Q: The target is 4-carboxymuconolactone decarboxylase, with this sequence: MTEDEAHATLRARGRQEMREILGAPFTEAHDAATTPFTAPVAALVEEMAYASLWTRPHLDRKQRSLITLAMLCALNHPEELRIHLVAALNNGCTADEIREVFTHAVAYCGFPSAIDALRMAEAVLKEEGKL

The starting binder is: SEPKESMRYLILDFKEFIEKNADEDDEYVKEMLKLIDKILDALDEDDDDDVAKLVEKLMKVIDEFVDTENDDNNFYFLWFKYRLKKALEKIENQ

Structure prediction before any mutation:
């Protein structure tokens, strides 16, 4: 198998995983927003994050989603947090589990970051019919 | 109904996204905010046909904004558009 064939295989797998985890609206926006200048990074996102990391053993998609929410709260990336709240619901995280991630974050990220994340979680949960 | 309530919350979340991340002096952004208010009114009046018409118009304005403006947030505008499209399909299929 050539290096090019290996990358194409990983990209195809990554695109499938991305659609399952993040949903069709995300994959459609990902494709529509990609330009020739950004295409190499878009391909790495598909191959590395979704084909290679999200598929690793020992942590399932639900556990990976909860971990991802905590990291995005800590790093204060609200638009990525909004995206991954939708993904967490797709991966079977419950409203209670999501609340507990950000409740726990109070001790480690501080009240302002945790409260901002809880507010966004409440909004996304309502949008998705989970509250 | 649940699909219409989901649409209402999504429209409100999109409004908040625009207010935090977009230039409210931009003519496309002004039109989006105007359409958002009309969609909320149509949802309050339970006018499904008007909701569909206005959401389709909002999606078109988002496309024109993204195609015309070199905005750092183009991905997020498109993500909201495709979520609006999915939410509208749920209303039309109930």
């Amino acid at each position: 198998m050539t290096e090019d064939e290996a990358h194409a295989t990983l990209r195809a797998r990554g695109r499938q995983e991305m659609r399952e985890i993040l949903g069709a609206p995300f994959t459609e926006a990902h494709d529509a927003a990609t330009t020739p200048f950004t295409a190499p990074v878009a391909a790495l996102v598909e191959e590395m994050a979704y084909a290679s990391l999200w598929t690793r053993p020992h942590l399932d998609r639900k556990q990976r989603s909860l971990i991802t929410l905590a990291m995005l709260c800590a790093l204060n990336h609200p638009e990525e947090l909004r995206i991954h709240l939708v993904a967490a619901l797709n991966n079977g995280c419950t409203a209670d589990e999501i609340r507990e991630v950000f409740t726990h974050a109070v001790a480690y990220c501080g009240f302002p970051s945790a409260i901002d994340a809880l507010r966004m979680a409440e909004a996304v949960l309502k949008e998705e019919g989970k509250l | 109904s649940e699909p219409k309530e989901s649409m209402r919350y999504l429209i409100l979340d999109f409004k908040e996204f625009i207010e935090k991340n977009a230039d409210e002096d931009d003519e496309y952004v002004k039109e989006m905010l105007k359409l958002i208010d009309k969609i909320l009114d149509a949802l309050d009046e339970d006018d499904d046909d008007d909701v569909a018409k206005l959401v389709e118009k909002l999606m078109k304005v988002i496309d024109e904004f993204v195609d015309t403006e070199n905005d750092d947030n183009n991905f997020y505008f498109l993500w909201f558009k495709y979520r609006l499209k999915k939410a509208l399909e749920k209303i039309e299929n109930q």

A: All structures and binding outcomes discussed here are computed, not measured.

Q: How would binding to the target shift if the binder took on D13Y?

A: It would likely weaken, so the starting design remains the incumbent. In the binder's first helix, D13 forms a salt bridge with target R82 while lying near the like-charged target E127. Tyrosine touches both without a charge, and the binder's hydrogen bonds from N21 to target E79 and from Y76 to target E80 disappear. The bulky ring may unsettle the fit.

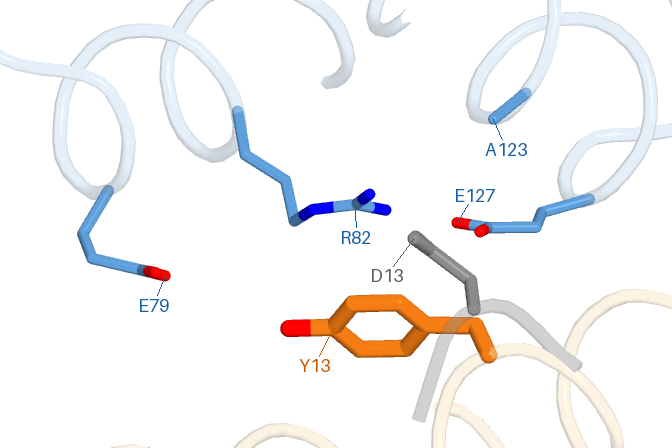
D13Y near target R82, A123 and E127, with the old side chain gray, the new one orange and target residues blue. Here and below, any dashes link polar atoms that lie close in one sampled model; a bond that most other predictions lack is treated as absent in the text.

Q: If Y82T were adopted, would it be worth keeping?

A: No, predicted binding declines sharply. Y82, in the binder's fourth helix, lies across target P25, E28 and A29. Threonine reaches only P25, and binder K86 loses touch with that proline. A short, branched side chain probably cannot cover this stretch of helix as a ring does.

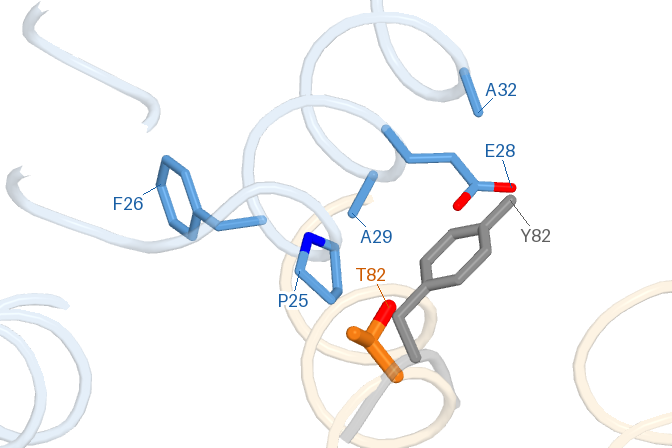
Y82T beside target P25, E28 and A29.

Q: What's the predicted effect of D13E on binding?

A: Negative. The longer acid trades the salt bridge with target R82 for contact with target A123 and V124, including a hydrogen bond to the V124 backbone. It still lies near target E127, and binder R83 loses its salt bridge to target E128. Extra length seems to disturb the site without relieving the repulsion.

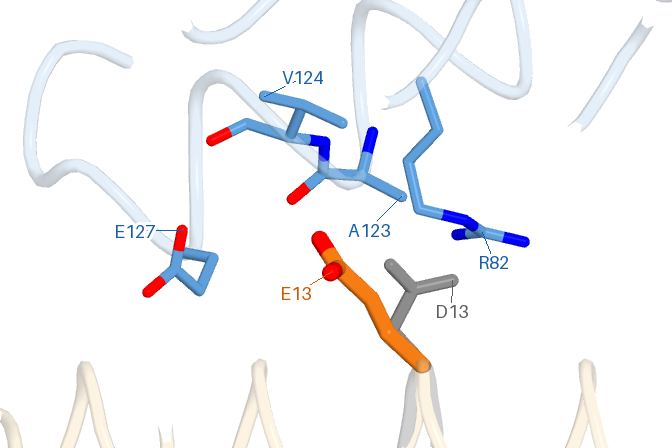
D13E among target R82, A123, V124 and E127.

Q: Any binding penalty from N21H/F80L?

A: Yes, a predicted penalty. Binder N21 hydrogen-bonds to target E79, which histidine only grazes. Binder F80 rests against target R82, while leucine finds no lasting partner. Either loss could be responsible, since the mutations come together.

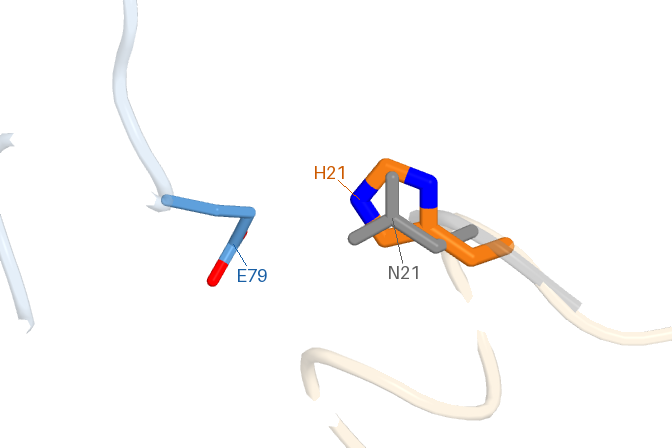
N21H next to target E79.

Q: Is the F75Y variant predicted to improve on the incumbent?

A: No, it is a step backward. Binder F75 sits in a largely nonpolar patch formed by target F26, A29, H30, A33 and I83. Tyrosine touches the same residues, so the contacts don't explain the drop. Its hydroxyl may be costly to bury there.

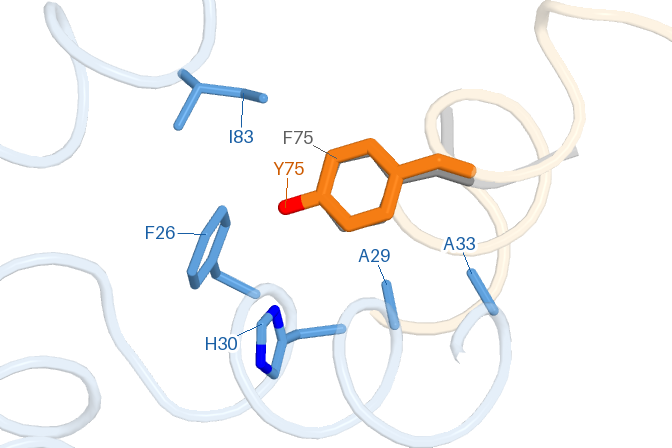
F75Y against target F26, A29, H30, A33 and I83.

Q: Say whether E16Y raises binding.

A: It doesn't; predicted binding is flat, and the incumbent stays. Glutamate at this first-helix position only brushes target R119, and tyrosine only brushes target R82. The site seems too peripheral to matter much.

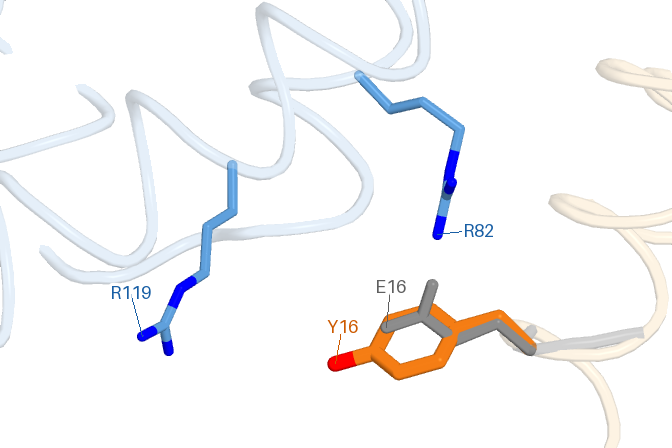
E16Y with target R82 and R119.

Q: How would binding shift with L10T/F80Y?

A: It would probably weaken a great deal. Binder L10 leans on target E127 and binder F80 on target R82, and each replacement makes a hydrogen bond to the same partner. Meanwhile, binder W79 loses target V86, and binder R83 loses its salt bridge to target E128. New hydrogen bonds may not repay lost packing, though neither mutation can be blamed alone.

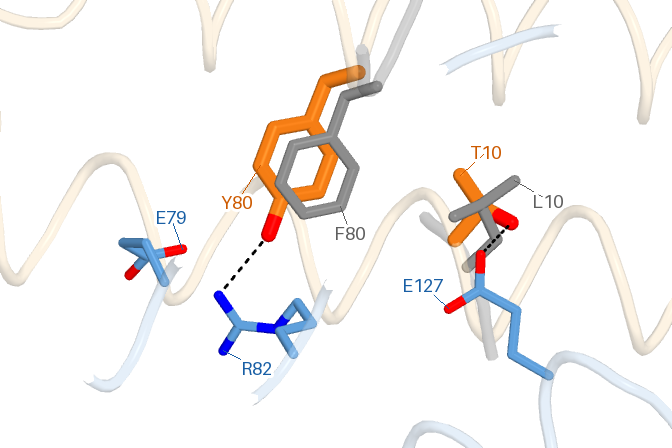
L10T/F80Y near target E79, R82 and E127.

Q: Would D13S be worth keeping for binding purposes?

A: Yes, predicted binding improves, and this design becomes the incumbent. Serine gives up the salt bridge with target R82 and hydrogen-bonds to target E127, which aspartate's charge would repel. The gain comes even though binder N21 loses its hydrogen bond to target E79. Tyrosine also removes the charge yet fares worse, so being small as well as neutral appears to matter.

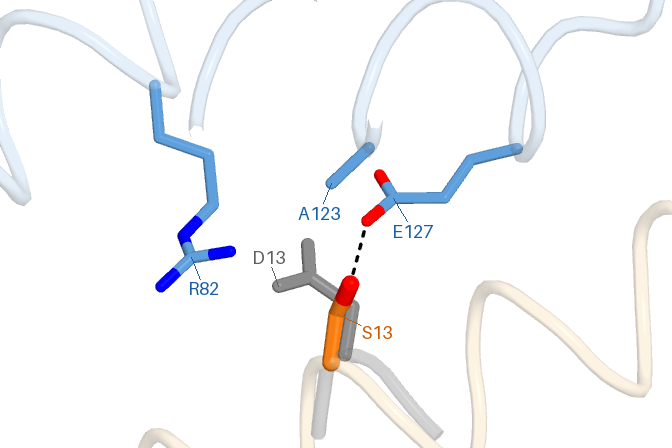
D13S with target R82, A123 and E127.

Q: What is F17E expected to do to binding?

A: Negative, strongly so. F17, in the binder's first helix, rests against target E79. Glutamate gains a salt bridge with target R82 but puts a negative charge beside E79. Binder Y76 also loses its hydrogen bond to target E80, and binder F80 loses contact with target R82. Repulsion and lost packing probably outweigh the new charge pair.

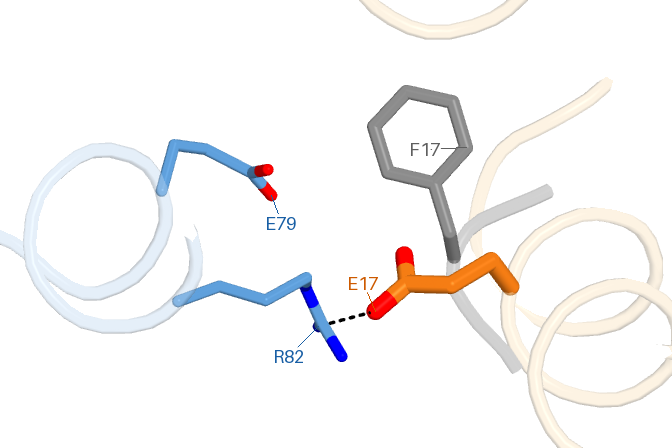
F17E near target E79 and R82.

Q: Does W79L/F80D carry a binding penalty?

A: Yes, the prediction shows one. Binder W79 spans target P25, F26, R82, I83 and V86; leucine lets go of R82 and V86 and picks up A29. The aspartate at binder position 80 forms a salt bridge with target R82. However, binder R83 now sits near that like-charged arginine and loses its salt bridges to target E127 and E128. The smaller side chain, the rearranged charges or both could be at fault.

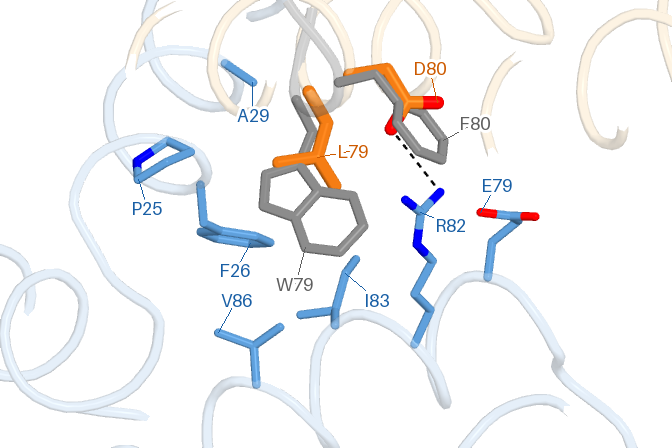
W79L/F80D among target P25, F26, A29, R82, I83 and V86.

Q: Would Y9D/W79V be a predicted improvement on the incumbent?

A: No, a large step backward. In the binder's first helix, aspartate keeps Y9's contacts with target K126 and E127, but offers less surface and a negative charge. Valine at binder position 79 reaches only target F26 and A29, leaving P25, R82, I83 and V86 behind. That shrunken footprint is a plausible cause, though Y9D may contribute.

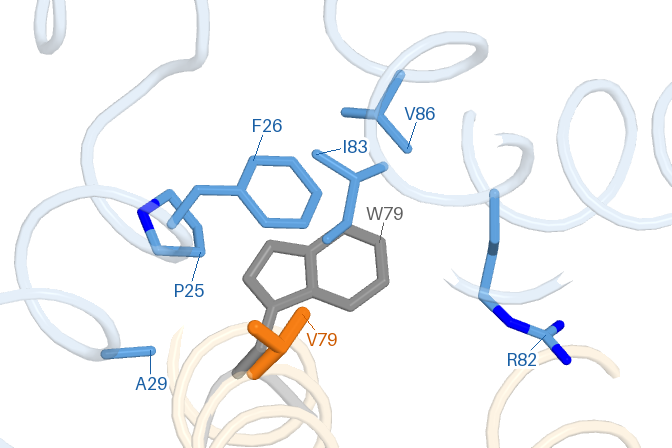
W79V with target P25, F26, A29, R82, I83 and V86.

Q: Tell me whether F75V raises binding.

A: It doesn't; it lowers predicted binding. Valine keeps target F26, A29 and A33 but falls short of H30 and I83, and binder K86 slips off target P25. With tyrosine also worse, this patch seems to prefer a side chain that is both large and fully nonpolar.

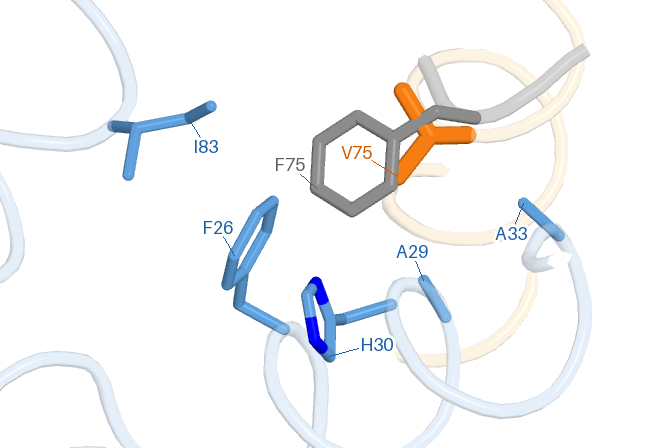
F75V facing target F26, A29, H30, A33 and I83.

Q: What would happen to binding if the binder took on S6T/S13M?

A: It would likely weaken greatly. Threonine preserves the hydrogen bond from binder position 6 to the backbone of target E127. Methionine replaces S13's hydrogen bond to E127 with packing against target R82, A123, V124 and E127. The result fits a preference for small residues at binder position 13, although the branched threonine could share the blame.

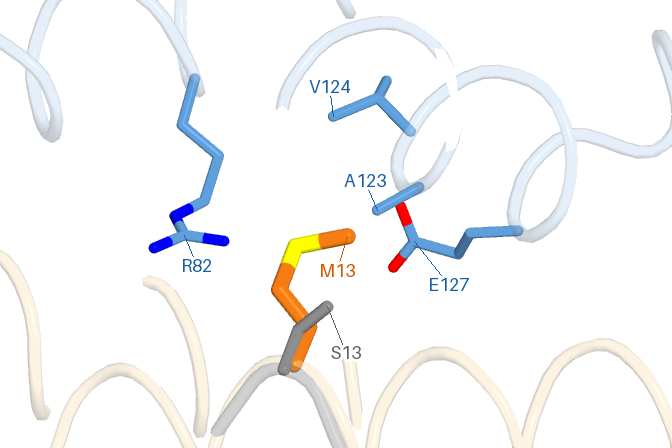
S13M among target R82, A123, V124 and E127.

Q: If F17H/F80E were adopted, would it be worth keeping?

A: No, computed binding declines. Histidine at binder position 17 makes only glancing contact with target E79, where phenylalanine sits firmly. Glutamate at binder position 80 forms a salt bridge with target R82, but binder R83 ends up near that arginine too. Binder Y76 also turns to it, losing target E80 and I83. Once more, a new salt bridge to R82 comes with disruption nearby, though the two mutations can't be separated.

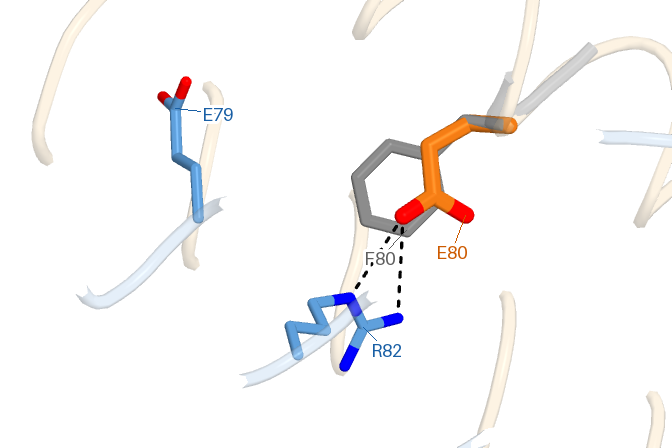
F80E near target E79 and R82.

Q: What's the predicted effect of W79Y/K86E?

A: Positive, and both mutations join D13S in the new incumbent. Tyrosine at binder position 79 keeps target P25, F26 and I83 while releasing R82 and V86. Glutamate at binder position 86 touches target P25, as lysine does. With no new contacts, the gain has no obvious explanation. The smaller ring may fit more comfortably or the charge reversal may help, but neither is tested alone.

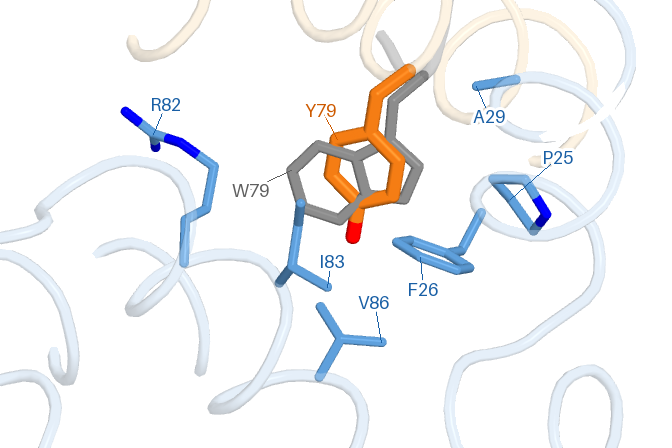
W79Y with target P25, F26, R82, I83 and V86.

Q: Any binding penalty from F80H?

A: None is predicted, and no bonus either, so the incumbent keeps F80. Histidine lies against target R82 as phenylalanine does, and binder S1 picks up contact with target G129. Either flat ring seems adequate beside the arginine.

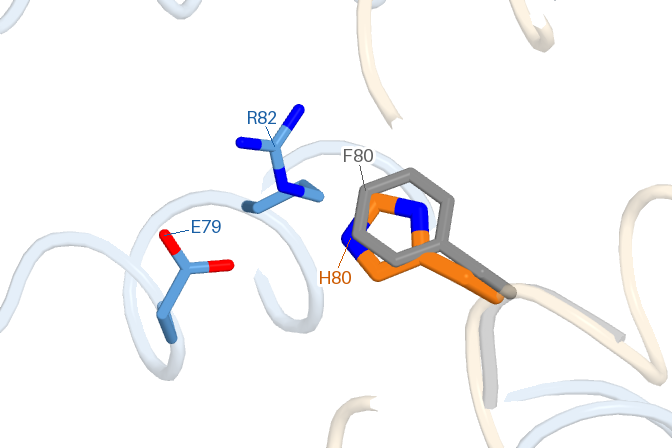
F80H beside target E79 and R82.

Q: Is the Y82F variant predicted to beat the incumbent?

A: No, they are roughly equal, and binder Y82 stays. Phenylalanine covers the same target P25, E28 and A29. Given the steep drop with threonine, the ring appears to matter and the hydroxyl very little.

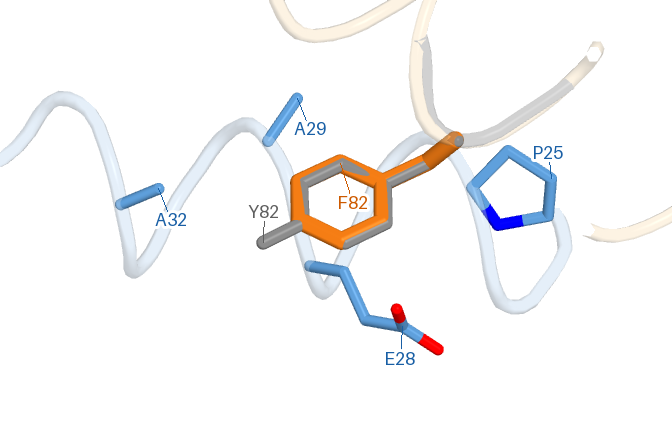
Y82F against target P25, E28 and A29.

Q: Which design is best overall?

A: The one carrying D13S/W79Y/K86E. It is predicted to bind better than the starting design, with a confidently modelled interface. Its sequence is: SEPKESMRYLILSFKEFIEKNADEDDEYVKEMLKLIDKILDALDEDDDDDVAKLVEKLMKVIDEFVDTENDDNNFYFLYFKYRLKEALEKIENQ

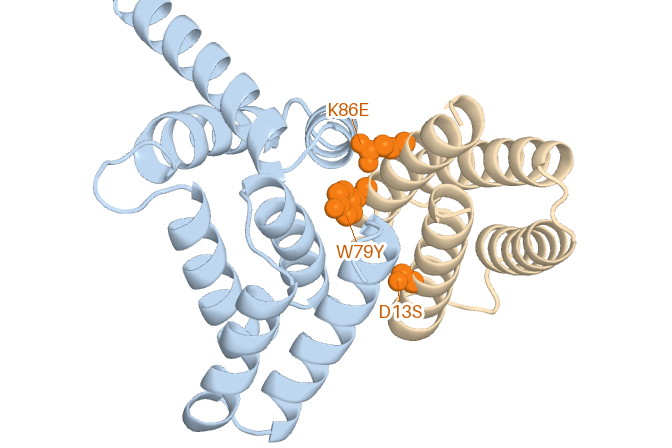
The final complex, with the target pale blue, the binder pale orange and the side chains that differ from the start as orange spheres.

Q: What does this target want from a binder?

A: The predictions favor aromatic rings along the binder's fourth helix: phenylalanine at 75 for the patch around target F26 and I83, tyrosine or phenylalanine at 82 over target P25 and A29, and phenylalanine or histidine at 80 against target R82. Tyrosine at 79 does well, at least alongside E86. The best design also retains Y76, hydrogen-bonded to target E80, L78 against target A29, A32 and A33, and R83 paired with target E127 and E128, though none is varied.

In the binder's first helix, the predictions favor a small, neutral hydrogen-bond donor at 13, facing target E127, and phenylalanine at 17 against target E79. S6, Y9 and L10 also meet target E127, but are changed only in pairs that fare much worse.

They disfavor longer side chains at binder position 13, a hydroxyl on the ring at 75, and short side chains at 75, 82 and probably 79. Adding an acid to pair with target R82 also looks unpromising, since every design that does so is predicted to bind more weakly.